Editing a minibinder against a peroxiredoxin from Bacilli

Target peroxiredoxin: METDGLKLSTKWQGDFVFEAIGQGGHRLRMDAHPGVGNDQGLLPMQALLGSLAGCVGMDVVMILRARMKDVRSIEIVTEGDKRRNPPKEFLAITVTFIVEGDIDKEKVWHAIEVSEEKYCPVAHSLKADVTYKLVLNGEEAGAK

Starting binder: QSKLDRAQEKLSDVDDDEAEEYGELELYAMRSGDEEALDEVADAAINLDLEGARRVVERLKRQ

Predicted structure:
């Protein structure tokens, strides 16, 4: 069984609300900034940040699969700097992994680097300069 | 229990460098979109057959 690509249907829900419906009926709801929209979903640019975090997060979890029982939590904070004028695309994005667990910081950092360099399709689809940080058990364990 | 979960359990005692290599091979197979290849890599990991897992990924790279 082979797929040629990835399709996503995104339907207007009224006002500025759009909802994407993916495989299995999974949903992503978007709305405009509160001054224009009705605060009924993420901004599209936030959805982009979440997609990046999820993509690299999945890579890291897969690379570290054999040691994930030693990881209690992962939070990924994504922060983007946008061009000042329209189209206001991200110029730079910082991805911070906040990890709690009994796991070697060099192994976690290496997994992040492998994902960024070789595997994360979202990161590789972006023009923005993406940099990474790791905080392990409350301590900075590396940057970039 | 999925094959990836079974592989995770079997790999708990291998050294960290080998465990990481299995994870990266699984990631490559996952990102390729070839579900049979991912299944084969997971099978290789369950049987602690690192060369088998490597061969699956090398096959994918030649496509």
């Amino acid at each position: 069984m082979e797929t040629d690509g990835l399709k996503l249907s995104t339907k207007w829900q009224g006002d500025f609300v759009f909802e994407a419906i993916g495989q299995g009926g999974h949903r992503l709801r978007m709305d405009a900034h509160p001054g224009v929209g009705n605060d009924q979903g993420l901004l599209p640019m936030q959805a982009l940040l979440g997609s990046l975090a999820g993509c690299v997060g999945m890579d890291v979890v897969m690379i570290l699969r054999a040691r994930m029982k030693d990881v209690r939590s992962i939070e990924i904070v994504t922060e983007g700097d946008k061009r000042r004028n329209p189209p206001k695309e991200f110029l730079a994005i910082t991805v911070t992994f906040i990890v709690e667990g009994d796991i070697d910081k060099e192994k976690v950092w290496h997994a992040i680097e492998v994902s960024e360099e070789k595997y994360c399709p979202v990161a590789h689809s972006l023009k923005a300069d993406v940099t990474y940080k790791l905080v392990l058990n409350g301590e900075e364990a590396g940057a970039k | 229990q999925s094959k990836l979960d079974r592989a995770q359990e079997k790999l708990s005692d291998v050294d960290d460098d080998e465990a990481e290599e299995y994870g990266e091979l699984e990631l490559y197979a996952m990102r390729s979109g070839d579900e049979e290849a991912l299944d084969e890599v997971a099978d290789a990991a369950i049987n602690l057959d690192l060369e088998g897992a490597r061969r699956v990924v090398e096959r994918l790279k030649r496509q």

All structures and binding effects here are computed, not measured.

1. Q: Would the Q8→F, E26→L, R31→Y mutant bind more weakly or more strongly than the starting binder, our reference? A: More weakly, by prediction. In the reference, Q8 lies against target R65 and E26 against target M62, while R31 reaches the target's D59, P121 and C55 backbone. Tyrosine cannot replace R31's salt bridge to target D59, but the mutant has no reliable placement, and no single edit can be blamed.

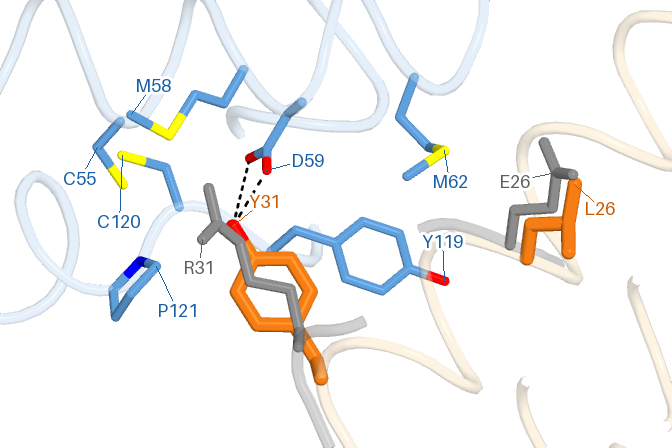
R31→Y and E26→L near target C55, D59 and M62, with old side chains gray, new ones orange and target residues blue. Only one of the repeated predictions is pictured each time, with dashes for its possible hydrogen bonds; the discussion ignores those that don't recur across predictions.

2. Q: Is Y28→R enhancing, neutral or detrimental for affinity? A: Neutral in the model, so the reference stays. Both side chains rest on target Y119, suggesting that this contact needs no aromatic ring from the binder.

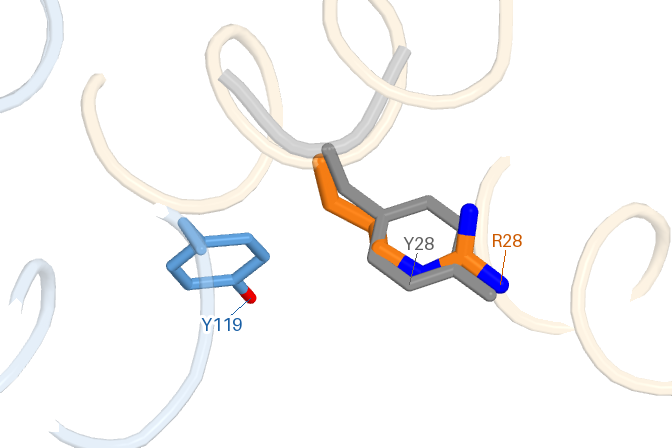
Y28→R beside target Y119.

3. Q: What does L48→V do to complex formation? A: It is predicted to leave it about the same, and is not kept. Neither side chain at this loop position steadily touches the target. Elsewhere, binder Q8 trades target R65 for the K69 backbone, and binder S12 loses its backbone hydrogen bond to target R67.

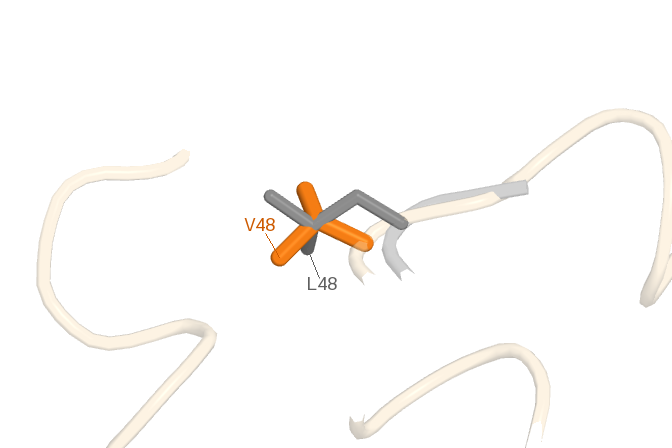
L48→V, with no target residue near enough to draw.

4. Q: Do L27→Y and M30→Y affect binding? A: They seem to: predicted binding weakens greatly. Binder L27 normally nestles among target D59, M62, I63 and Y119, and binder M30 also covers M62. Two bulky, more polar rings may fit this patch poorly, though the mutant's position is too uncertain to tell.

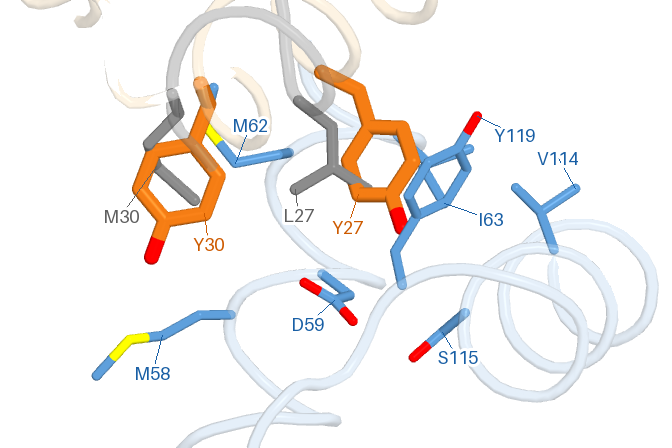
L27→Y and M30→Y near target D59, M62, I63 and Y119.

5. Q: What's the binding verdict on E20→F with L27→F? A: Unfavorable: weaker predicted binding. Position 20 gives up target I63 and a hydrogen bond to H110 for L64, R67 and K107, while position 27 exchanges target Y119 for V114. Binder E24 gains a hydrogen bond to target H110 but loses V114 and its K118 salt bridge. Either ring could be responsible.

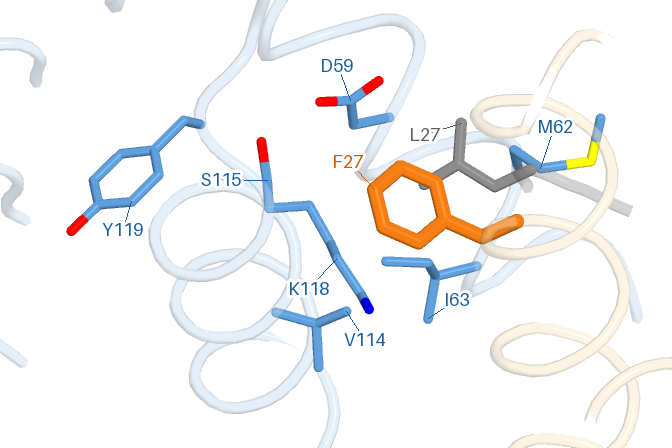
L27→F among target D59, M62, I63, V114 and Y119.

6. Q: Would the L4→E, L11→E mutant bind more weakly than the reference, or more strongly? A: Far more weakly, the model suggests, and no dependable complex emerges. In the reference's first helix, L4 only grazes target M62 and R65, whereas L11 sits on target A66 and makes a backbone hydrogen bond to R67. Charges here may spoil nonpolar packing, either at the interface or within the binder.

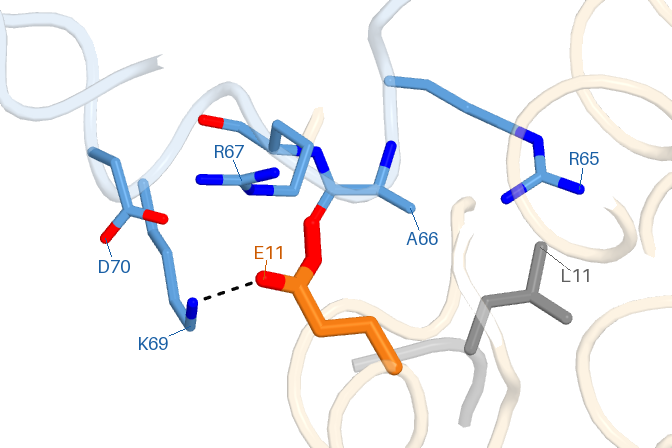
L11→E near target R65, A66 and R67.

7. Q: Does G23→N count as enhancing, neutral or detrimental? A: Detrimental to predicted affinity. G23, in the binder's second helix, just brushes target M62 and I63. There may be little room for asparagine's side chain, although the mutant cannot be placed well enough to show a clash.

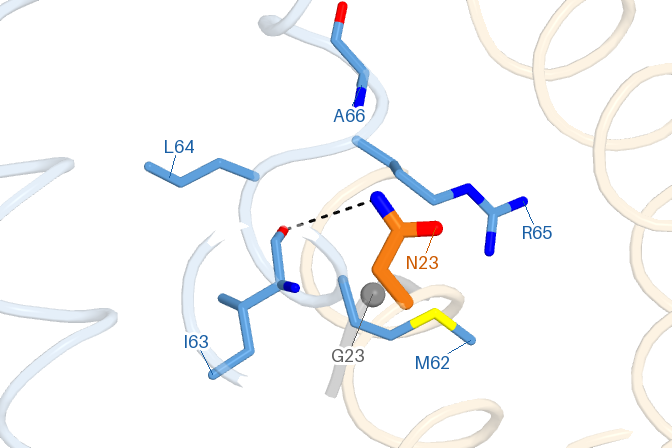
G23→N near target M62 and I63.

8. Q: How do E20→I and E24→I change complex formation? A: It is predicted to be favored, and this mutant becomes the reference. The glutamates' hydrogen bonds to target H110 and Y119 disappear, along with a salt bridge to K118. Instead, I20 lies against target L64 and K107, and I24 against target I63 and V114. Nonpolar packing plausibly outweighs the lost bonds, but the gain belongs to the pair.

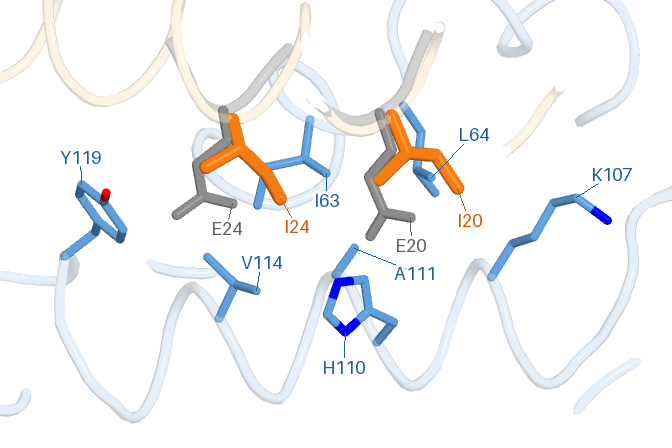
E20→I and E24→I near target I63, L64, K107 and V114.

9. Q: Do V14→P, I20→D and R31→Y alter binding? A: Apparently: modelled binding weakens sharply, with no trustworthy arrangement. Proline could disturb the backbone hydrogen bond from V14 to target R67. Aspartate puts charge where I20 meets target L64 and K107, and tyrosine cannot form R31's salt bridge to target D59. Any of these could contribute.

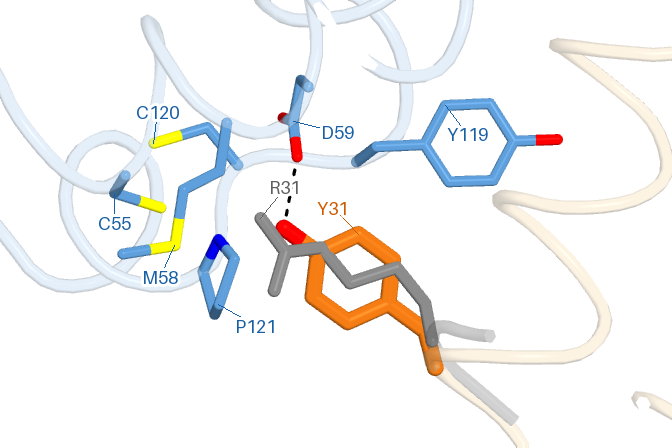
R31→Y near target C55, D59 and P121.

10. Q: What's the verdict on D16→E with I20→N? A: Unfavorable: much weaker predicted binding. In the reference, D16 forms a salt bridge with target R67, and I20 contacts target L64 and K107. The edits lengthen the acid and make position 20 polar. Either might disrupt the fit, but the new contacts are unresolved.

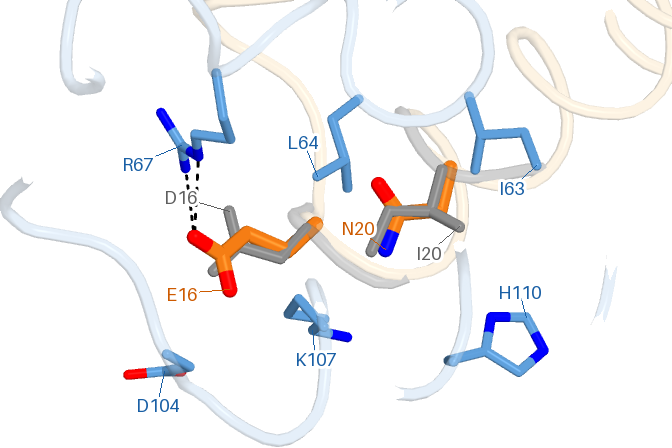
D16→E and I20→N near target L64, R67, D104 and K107.

11. Q: Would D16→S, E26→Q and L27→Y make binding weaker or stronger? A: Far weaker, by prediction, with no convincing bound structure. Serine removes a like charge near target D104 but also forfeits the R67 salt bridge. Glutamine neutralizes a side chain touching target M62, and tyrosine again may crowd the site that binder L27 fills.

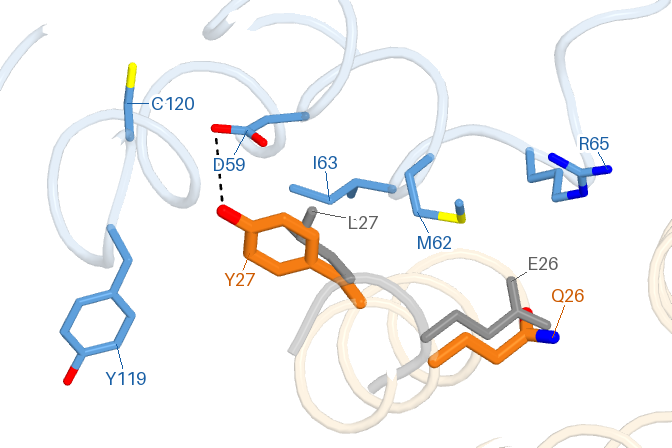
L27→Y and E26→Q near target D59, M62, I63 and Y119.

12. Q: Are I20→D, I24→E and D43→E together enhancing, neutral or detrimental? A: Strongly detrimental to computed affinity. D20 forms a salt bridge with target K107 but leaves L64, and E24 keeps target V114 but loses I63. Binder L11 and V14 also lose their backbone hydrogen bonds to target R67. Position 43 makes no steady contact before or after. The new charge pair apparently cannot repay these losses.

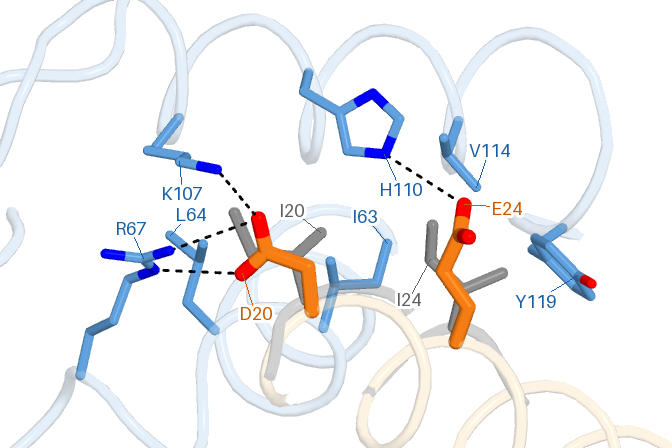
I24→E and I20→D near target I63, L64, K107 and V114.

13. Q: What follows for complex formation from S12→W? A: It is predicted to be essentially unaffected, so serine stays. S12 only skims target A66 and R67, while tryptophan lies against target K69 and D70 and makes a backbone hydrogen bond to R67. The added contacts do not explain the flat result.

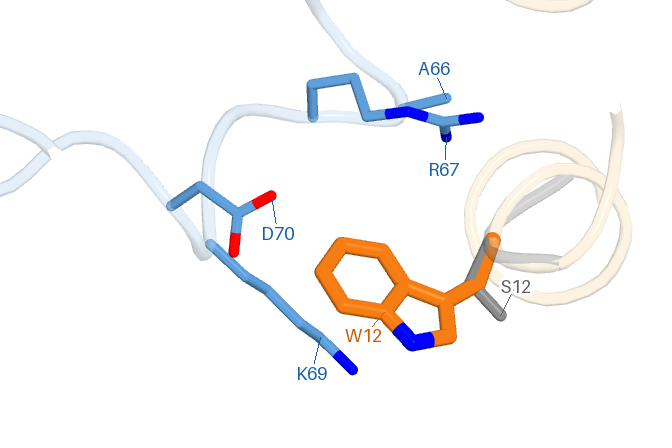
S12→W near target A66, R67, K69 and D70.

14. Q: Does E26→M affect binding? A: It seems to: predicted binding improves, and the edit joins the reference. Methionine keeps the contact with target M62 and also reaches R65. A flexible, uncharged chain probably suits M62 better than a carboxylate does. Nearby, binder Q8 shifts its hydrogen bond from target R65's backbone to its side chain, and binder L4 loses a backbone hydrogen bond to that residue.

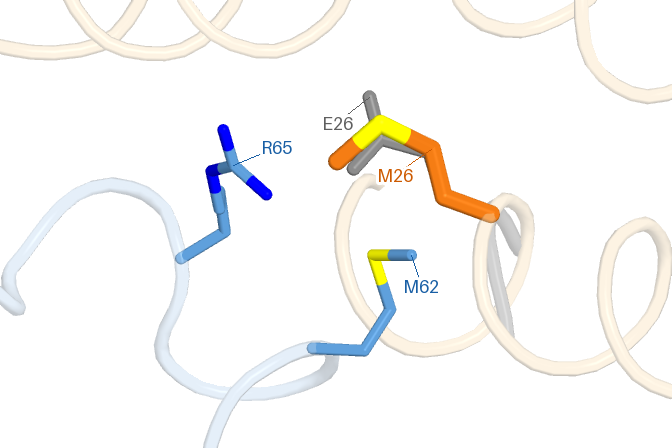
E26→M beside target M62 and R65.

15. Q: What's the verdict on I20→D alone? A: Unfavorable: far weaker predicted binding. Aspartate replaces packing on target K107 with salt bridges to both K107 and R67, while binder L4 loses contact with target R65. Stripping water from a short, charged side chain may cost more than those bridges return.

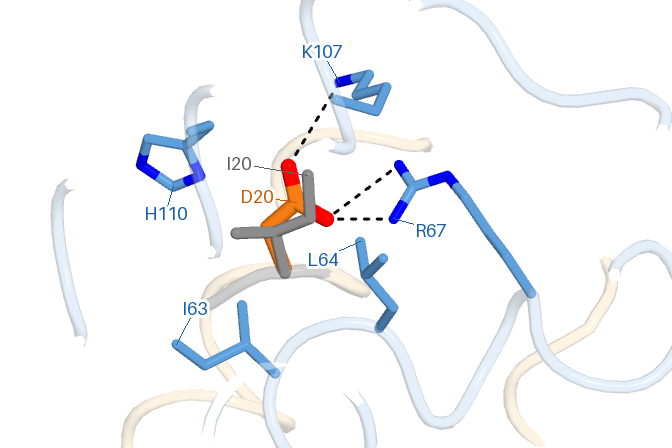
I20→D near target L64, R67 and K107.

16. Q: Would the A7→V, V14→I, I24→E mutant bind more weakly than the reference, or more strongly? A: More strongly, the model suggests, and all three edits carry forward. Position 7 still makes no steady contact, and I14 preserves the backbone hydrogen bond to target R67. E24 retains target I63 and V114 while adding a hydrogen bond to H110, and binder Q8 moves its packing from target R65 to K69. Glutamate may offer both a packing stem and a bonding tip, but its share is not isolated.

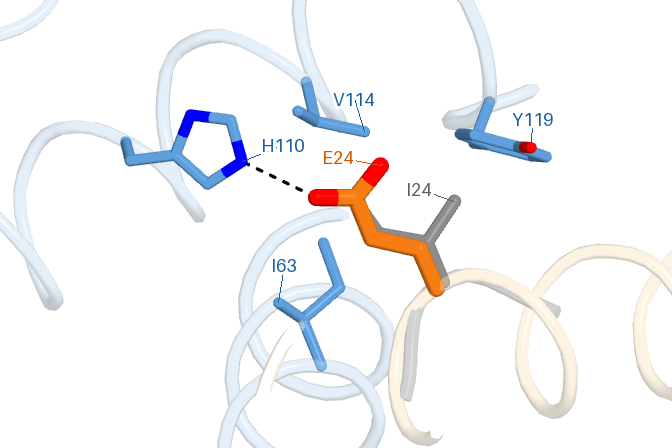
I24→E near target I63, H110, V114 and Y119.

17. Q: Is I20→E with M30→F enhancing, neutral or detrimental? A: Detrimental to predicted affinity, so the reference stands. E20 leaves target L64 and K107 to hydrogen-bond with H110. Binder E24 then loses target H110 and I63, bonding to K118 and Y119 instead. F30 touches target M62 as methionine does. The contact changes point toward position 20, without ruling out the ring.

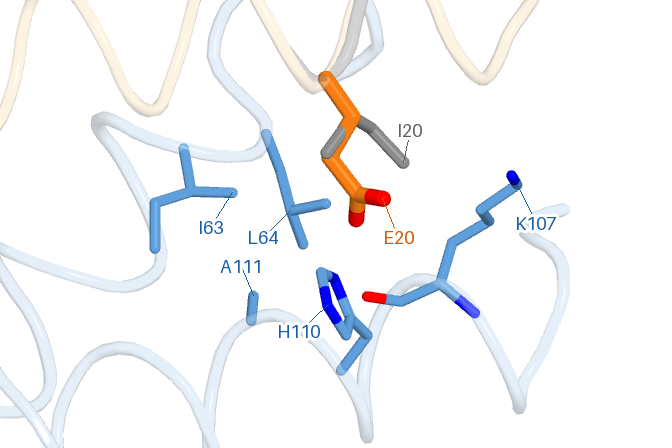
I20→E near target L64, K107 and H110.

The best design overall is mutant 16, predicted to bind far better than the start, with a confidently modelled interface. It carries A7→V, V14→I, E20→I and E26→M, with position 24 back at its original glutamate.

Final binder: QSKLDRVQEKLSDIDDDEAIEYGELMLYAMRSGDEEALDEVADAAINLDLEGARRVVERLKRQ

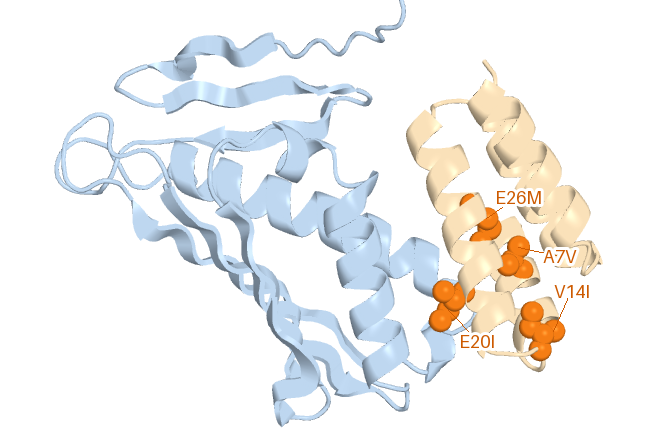
The final complex, with the target pale blue, the binder pale orange and side chains that differ from the start as orange spheres.

The predictions favor a binder whose second helix lays nonpolar side chains over target M62, I63 and L64. Single edits support isoleucine over aspartate at binder position 20 and methionine over glutamate at 26. Binder L27 and M30 complete this patch, and a tiny residue appears to suit position 23. Position 24 accepts isoleucine or glutamate against target I63 and V114, while position 28 accepts tyrosine or arginine against target Y119.

Around this center, the favored designs keep their polar contacts: binder D5, D16 and R31 pair with target R65, R67 and D59, respectively, and binder positions 11 and 14 make backbone hydrogen bonds to target R67. The predictions argue most directly against aspartate at 20, even with its salt bridges, and asparagine at 23. From combined edits only, they also discourage other polar residues at 20, aromatic rings at 27, 30 and 31, and acids in place of the leucines at 4 and 11.